The target is a YkgJ family cysteine cluster protein.

Target sequence: MIASDKDPTKTQGEALCKSCGLCCYAFHNLGLIADEEERNIVEAFGGKLFTNASGALSFSQPCPAYRGLCTVHPGHPASCQSYQCKLLKRVLQGGIPPEEALEVVTKLKVEVALIDSALKKTMGERIEIVDDYIANFLSQADDDKRMGNPELLLHFGVYKHMRKRYFDLSD

Starting binder sequence: SEEFEFFKAIKKVAKKMTGPKDKKDVADILAAMINSDDDDEFINKLKRRAKSKKFSPRAKEMFRALRRLFEIDAAEEERRKRRR

The predicted pose of the binder on its target:
Amino acid sequence: MIASDKDPTKTQGEALCKSCGLCCYAFHNLGLIADEEERNIVEAFGGKLFTNASGALSFSQPCPAYRGLCTVHPGHPASCQSYQCKLLKRVLQGGIPPEEALEVVTKLKVEVALIDSALKKTMGERIEIVDDYIANFLSQADDDKRMGNPELLLHFGVYKHMRKRYFDLSD
Amino acid sequence: SEEFEFFKAIKKVAKKMTGPKDKKDVADILAAMINSDDDDEFINKLKRRAKSKKFSPRAKEMFRALRRLFEIDAAEEERRKRRR
């Protein structure tokens, strides 16, 4: 018998993460691989392994198992199962109602979709994480392109603000 | 919620822009927000610029809206800490 199905806060947090995926395709994430079992799971879903700058084994983002949700859930790596972003920590601690947390996720995904749509003609379909896609556009745009599209800059700002406010593990 | 109403207001300011100074000043504010990792540093930089140089009307409106948003975020964070 699964005893943990009696903890509605934990169940709600797991449902939030399965449907969210922002740390899989939008935010820069360490993608750490702790052991051989996780390595095997990551390789099986097509993840690309590398050694990161601090010498730890990682896999590349965006995660190929994310397709609107995590397609390998609940068999996803133990490190992914144990990772808690700021929003998830708040849900698990009872500091934010789960329906408000879902609203945050939904609205941030809308902002990502607007950024993708606005940048597609200039940059092509996004193949990198959203953070890098934005950074790549900004590194290439001159002042006239930035000044000519303030609404796009607003979407970047809202995205970055919401990421920092709700997701980043801050000091 | 109330935070998302302020996002709508900020977007509305962006749509009101007319002329090159509005666009430049608003773009400068937004670029500073995007490039800042620390909300307090961002706001303090804008306060110093506002004192040393005139912003266009839309840039003043944008700065006030962003300041209001960050004040709401700080109040929300403080309230959440009290729920222990």

Every structure and effect on binding described here is a computed prediction, plausible perhaps, but not measured.

Trial 1 changes the binder's M to L at position 17 and L to I at position 30. M17 rests on target P150, and L30 on target L153 and L154. Predicted binding with these mutations worsens. The variant cannot be placed reliably on the target, so no contacts explain the loss, and neither mutation can be singled out.

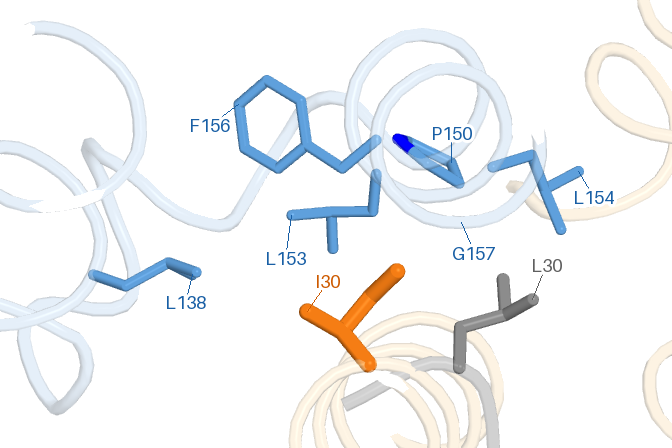
L to I at position 30, with the old side chain gray, the new one orange, and target residues including L153 and L154 blue. Throughout, dashed lines are the polar contacts of just the one model drawn; a bond that most other predictions lack is treated as absent in the text.

Trial 2 changes A to N at position 14 and M to Y at position 17, where the old residues graze target L154 and lie against target P150, respectively. Against the best design so far, still the starting one, the variant loses on predicted affinity. Its placement is uncertain, though a polar amide or a bulky ring may fit this nonpolar patch poorly.

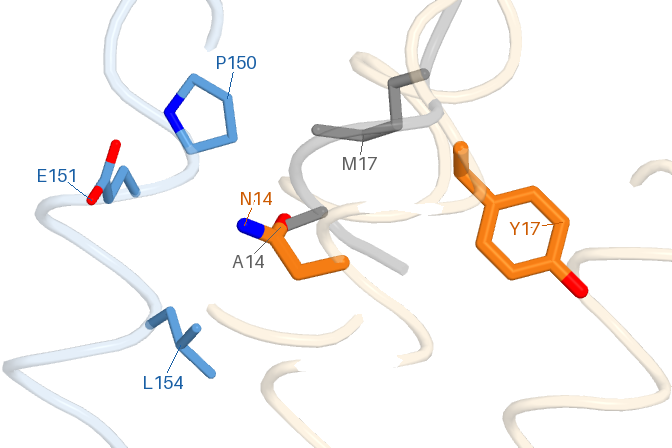
A to N at position 14 and M to Y at position 17, with target P150, E151 and L154.

Trial 3 changes F to M at position 4 and K to S at position 15. Loop residue F4 touches target K107 and M162, while K15 has no lasting partner. The pair confers no appreciable change in modelled binding. Neither new residue keeps a contact, suggesting that the aromatic ring is dispensable.

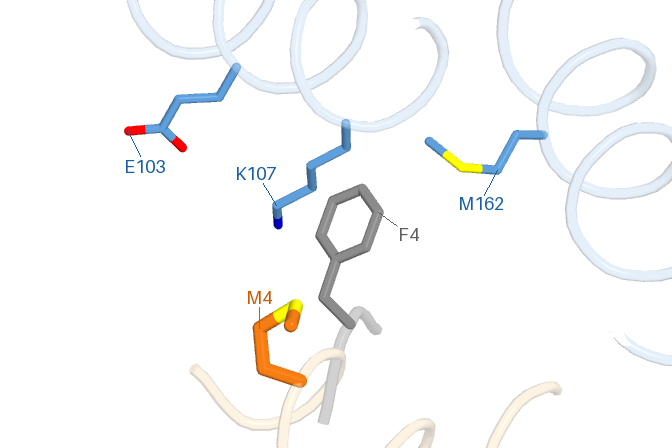
F to M at position 4, with target E103, K107 and M162.

Trial 4 changes S to A at position 36 and R to W at position 80. S36 has a backbone hydrogen bond with target K160, and R80, in helix 4, sits near the positive target residues R90 and R165. The variant shows better predicted binding, and both mutations are kept. A36 has no stable contact, while W80 lies against target R90, G95 and I96. Trading charge repulsion for broad packing is the likely gain, although the mutations are not tested separately.

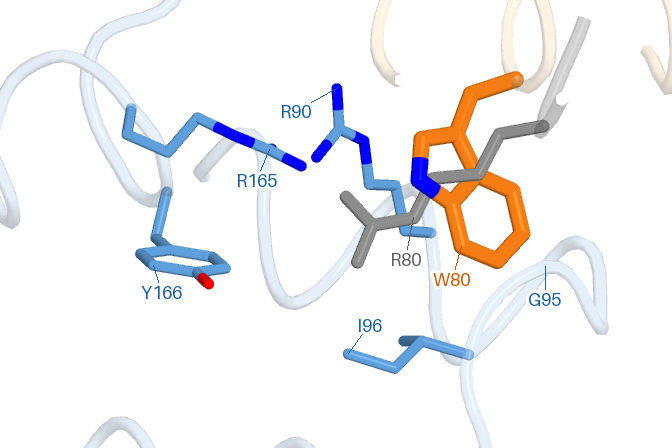
R to W at position 80, with target R90, G95, I96 and R165.

Trial 5 changes E to L at position 3, where glutamate forms a salt bridge with target R165 and a hydrogen bond with target Y166. It would seem that this leaves predicted affinity lower. Leucine can make neither bond and finds no regular contact instead, which probably explains the loss.

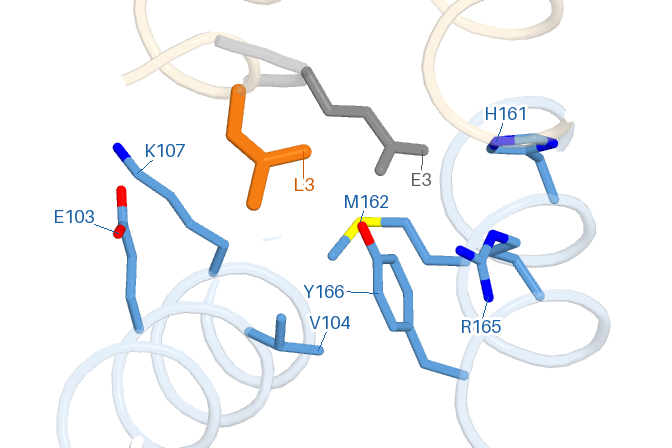
E to L at position 3, with target residues including R165 and Y166.

Trial 6 examines F to E at position 4, where the ring now meets target V104 and K107. Modelled binding is greatly diminished by it, and no dependable arrangement of the complex emerges. Since methionine is tolerated here, the trouble may be putting a charge in place of a hydrophobic group.

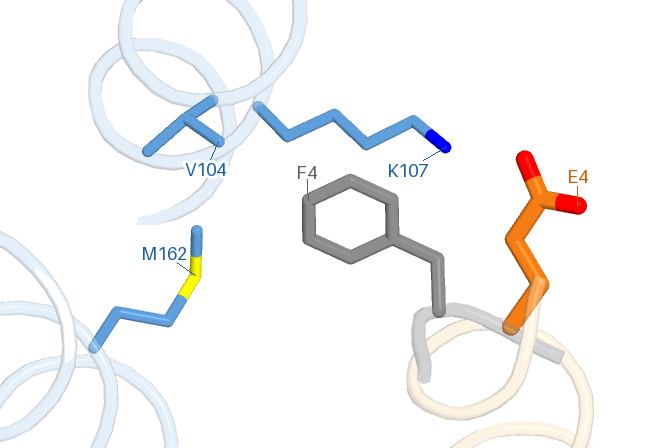
F to E at position 4, laid onto the earlier design's pose, with target V104, K107 and M162.

Trial 7 changes E to R at position 76, a helix 4 site that only brushes target R165. Predicted binding holds. The binder shifts, and R76 meets target Y166 but approaches the like charge of target K107. Binder W80 also reaches target Y166, while binder F7 leaves target H161, so gains and losses may cancel.

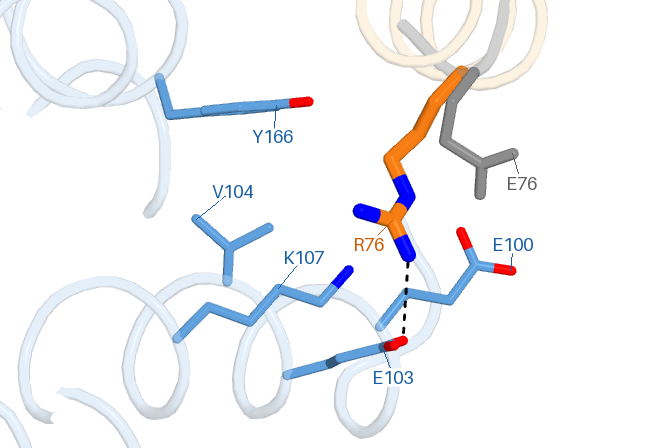
E to R at position 76, with the old binder laid onto the new pose, near target K107 and Y166.

Trial 8 changes M to Q at position 17, the loop site against target P150. The variant ties with the best design so far on computed affinity and is not kept. Q17 has no persistent partner, and contacts elsewhere are traded, with binder K15 gaining target E151 and binder D39 losing target K164. The methionine's own contact appears inessential.

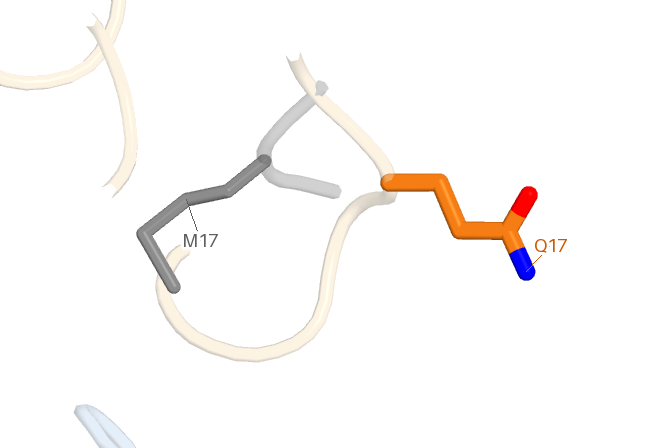
M to Q at position 17, with the old binder laid onto the new pose and no target residue near enough to draw.

Trial 9 changes E to W at position 3 and E to Q at position 77. E3 bonds to target R165 and Y166, and E77 pairs with target K86 and R90, though close to the negative target D171. Judged against the best design so far, the mutations confer diminished predicted binding. The binder moves, W3 settles on target K107 and M162, and Q77 only skims target R90 and R165. Lost salt bridges are a plausible cause, consistent with trial 5.

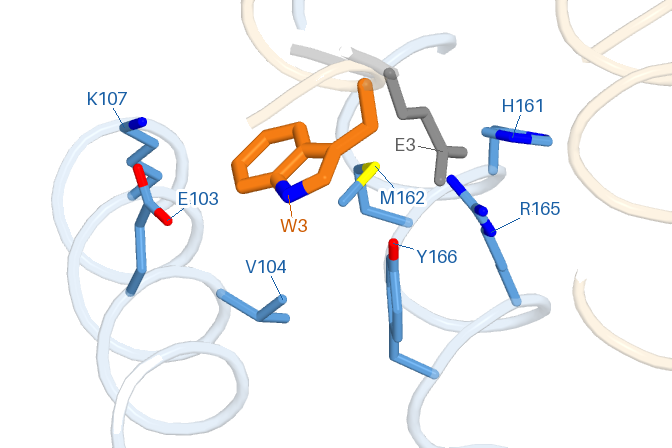
E to W at position 3, with target K107, M162, R165 and Y166.

Trial 10 changes A to V at position 14 in helix 1, where alanine scarcely reaches target L154. The variant shows better modelled binding and is carried forward. V14 rests on target P150, and binder K23 and A27 gain target M147 and R146, respectively, though some other contacts lapse. A slightly larger nonpolar group probably fills this space better.

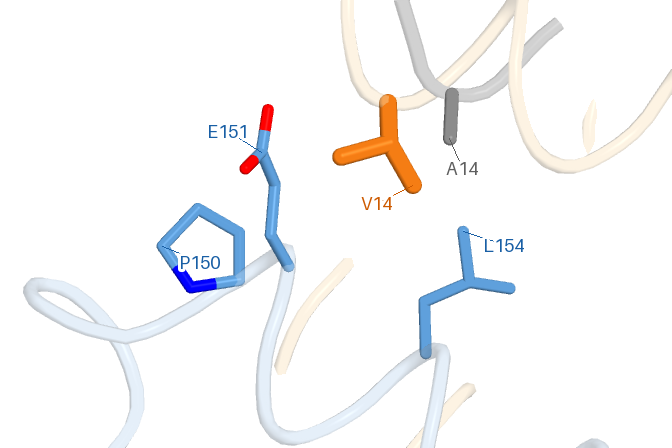
A to V at position 14, with target P150, E151 and L154.

Trial 11 changes K to T at position 24 in helix 2, where lysine pairs with target D143 and lies along target M147. This appears to leave computed affinity lower. T24 still touches target M147 but loses the salt bridge, and binder K23 and A27 give up their new contacts. A short, branched, uncharged residue may suit this helical site poorly.

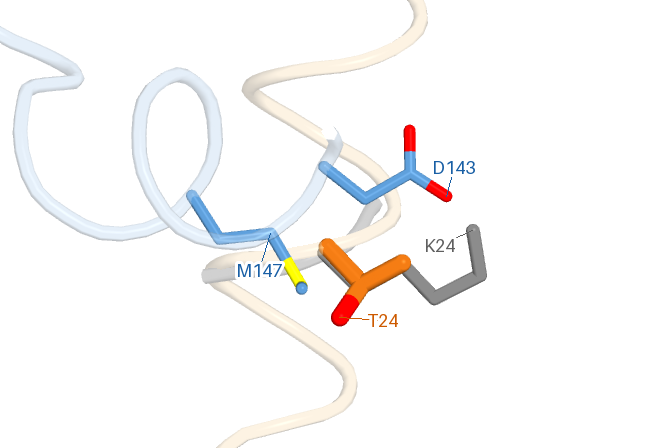
K to T at position 24, with target D143 and M147.

Trial 12 examines I to L at position 10, a helix 1 site against target L154. Predicted binding is enhanced, and the mutation is kept. L10 has the same partner, while the distant binder W80 picks up target G95 again. The contacts explain little, but leucine's shape or its greater preference for helices may help.

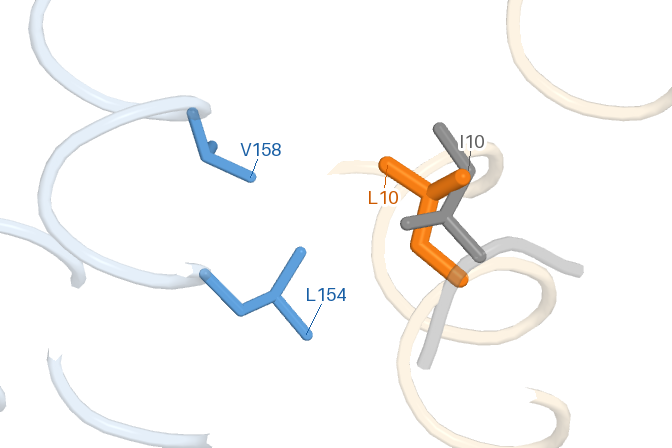
I to L at position 10, with target L154 and V158.

Trial 13 changes L to F at position 69, where helix 4 leans on target H161. Modelled binding worsens. F69 hardly reaches that histidine, binder M33 loses it, and the salt bridge from binder R79 to target E100 disappears. The larger ring may disturb how the helices sit on the target.

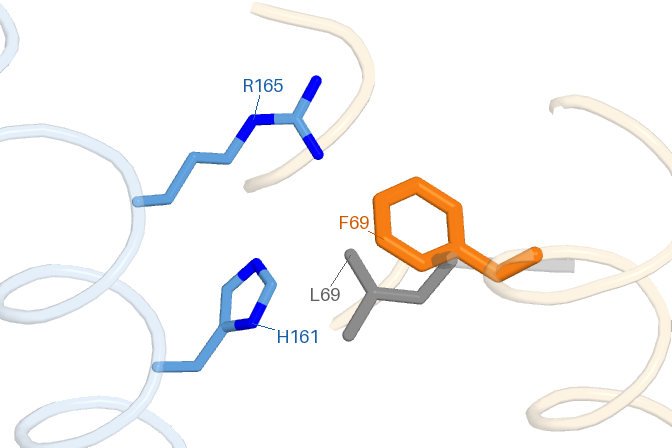
L to F at position 69, with target H161 and R165.

Trial 14 changes F to N at position 7 and L to V at position 30. F7 covers target V158, and L30 covers target L153 and L154. Against the best design so far, the variant loses heavily on predicted affinity. No trustworthy placement results. Shrinking two central hydrophobic residues, and making one polar, probably undermines the interface, but their separate effects are unknown.

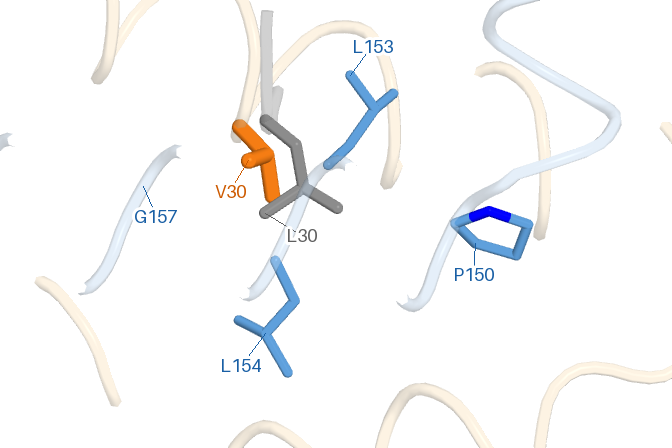
L to V at position 30, with target P150, L153, L154 and G157.

Trial 15 changes K to R at position 24, again replacing the lysine that meets target D143 and M147. It confers essentially no change in predicted binding and is not adopted. R24 retains target M147 without the salt bridge. Threonine loses that bridge too, so length or positive charge may matter more than the specific pairing.

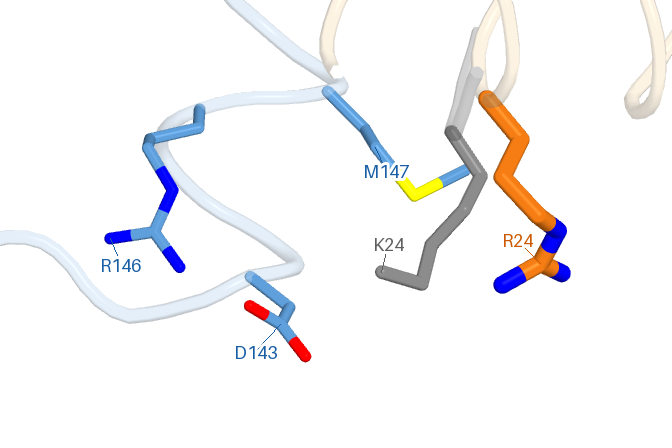
K to R at position 24, with target D143, R146 and M147.

The best design overall comes from trial 12 and is predicted to bind far better than the start, with a confidently modelled interface. It carries I to L at position 10, A to V at position 14, S to A at position 36 and R to W at position 80.

Final binder sequence: SEEFEFFKALKKVVKKMTGPKDKKDVADILAAMINADDDDEFINKLKRRAKSKKFSPRAKEMFRALRRLFEIDAAEEERWKRRR

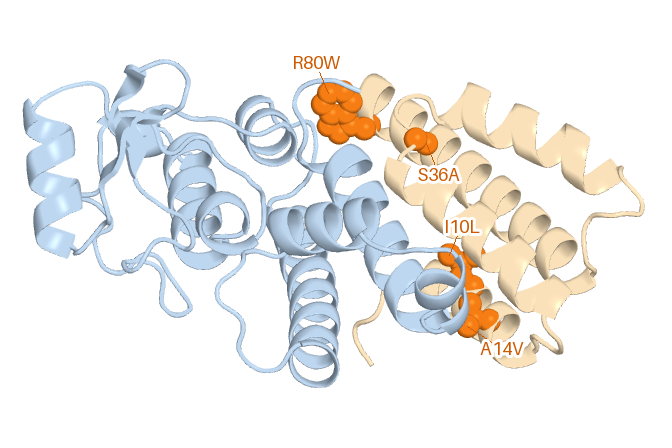
The final complex, with the target pale blue, the binder pale orange and the mutated side chains as orange spheres.

The predictions favor hydrophobic cover for the target helix running through P150, L153, L154, V158 and H161. Binder F7, L10, V14, L30, M33, I34 and L69 supply much of it. Shape seems to matter, with leucine preferred to isoleucine at position 10, valine to alanine at 14, and leucine to phenylalanine at 69.

Around that core, they favor acidic residues at binder positions 3 and probably 77, near target R165 and R90, and a long, positive side chain at 24. Tryptophan at 80, against target R90, G95 and I96, probably helps too. Position 4 accepts methionine, 17 glutamine and 76 arginine without gain. The changes to avoid, on these predictions, are glutamate at 4, hydrophobic replacements at 3, threonine at 24, and cutting back the side chains at 7 and 30 together.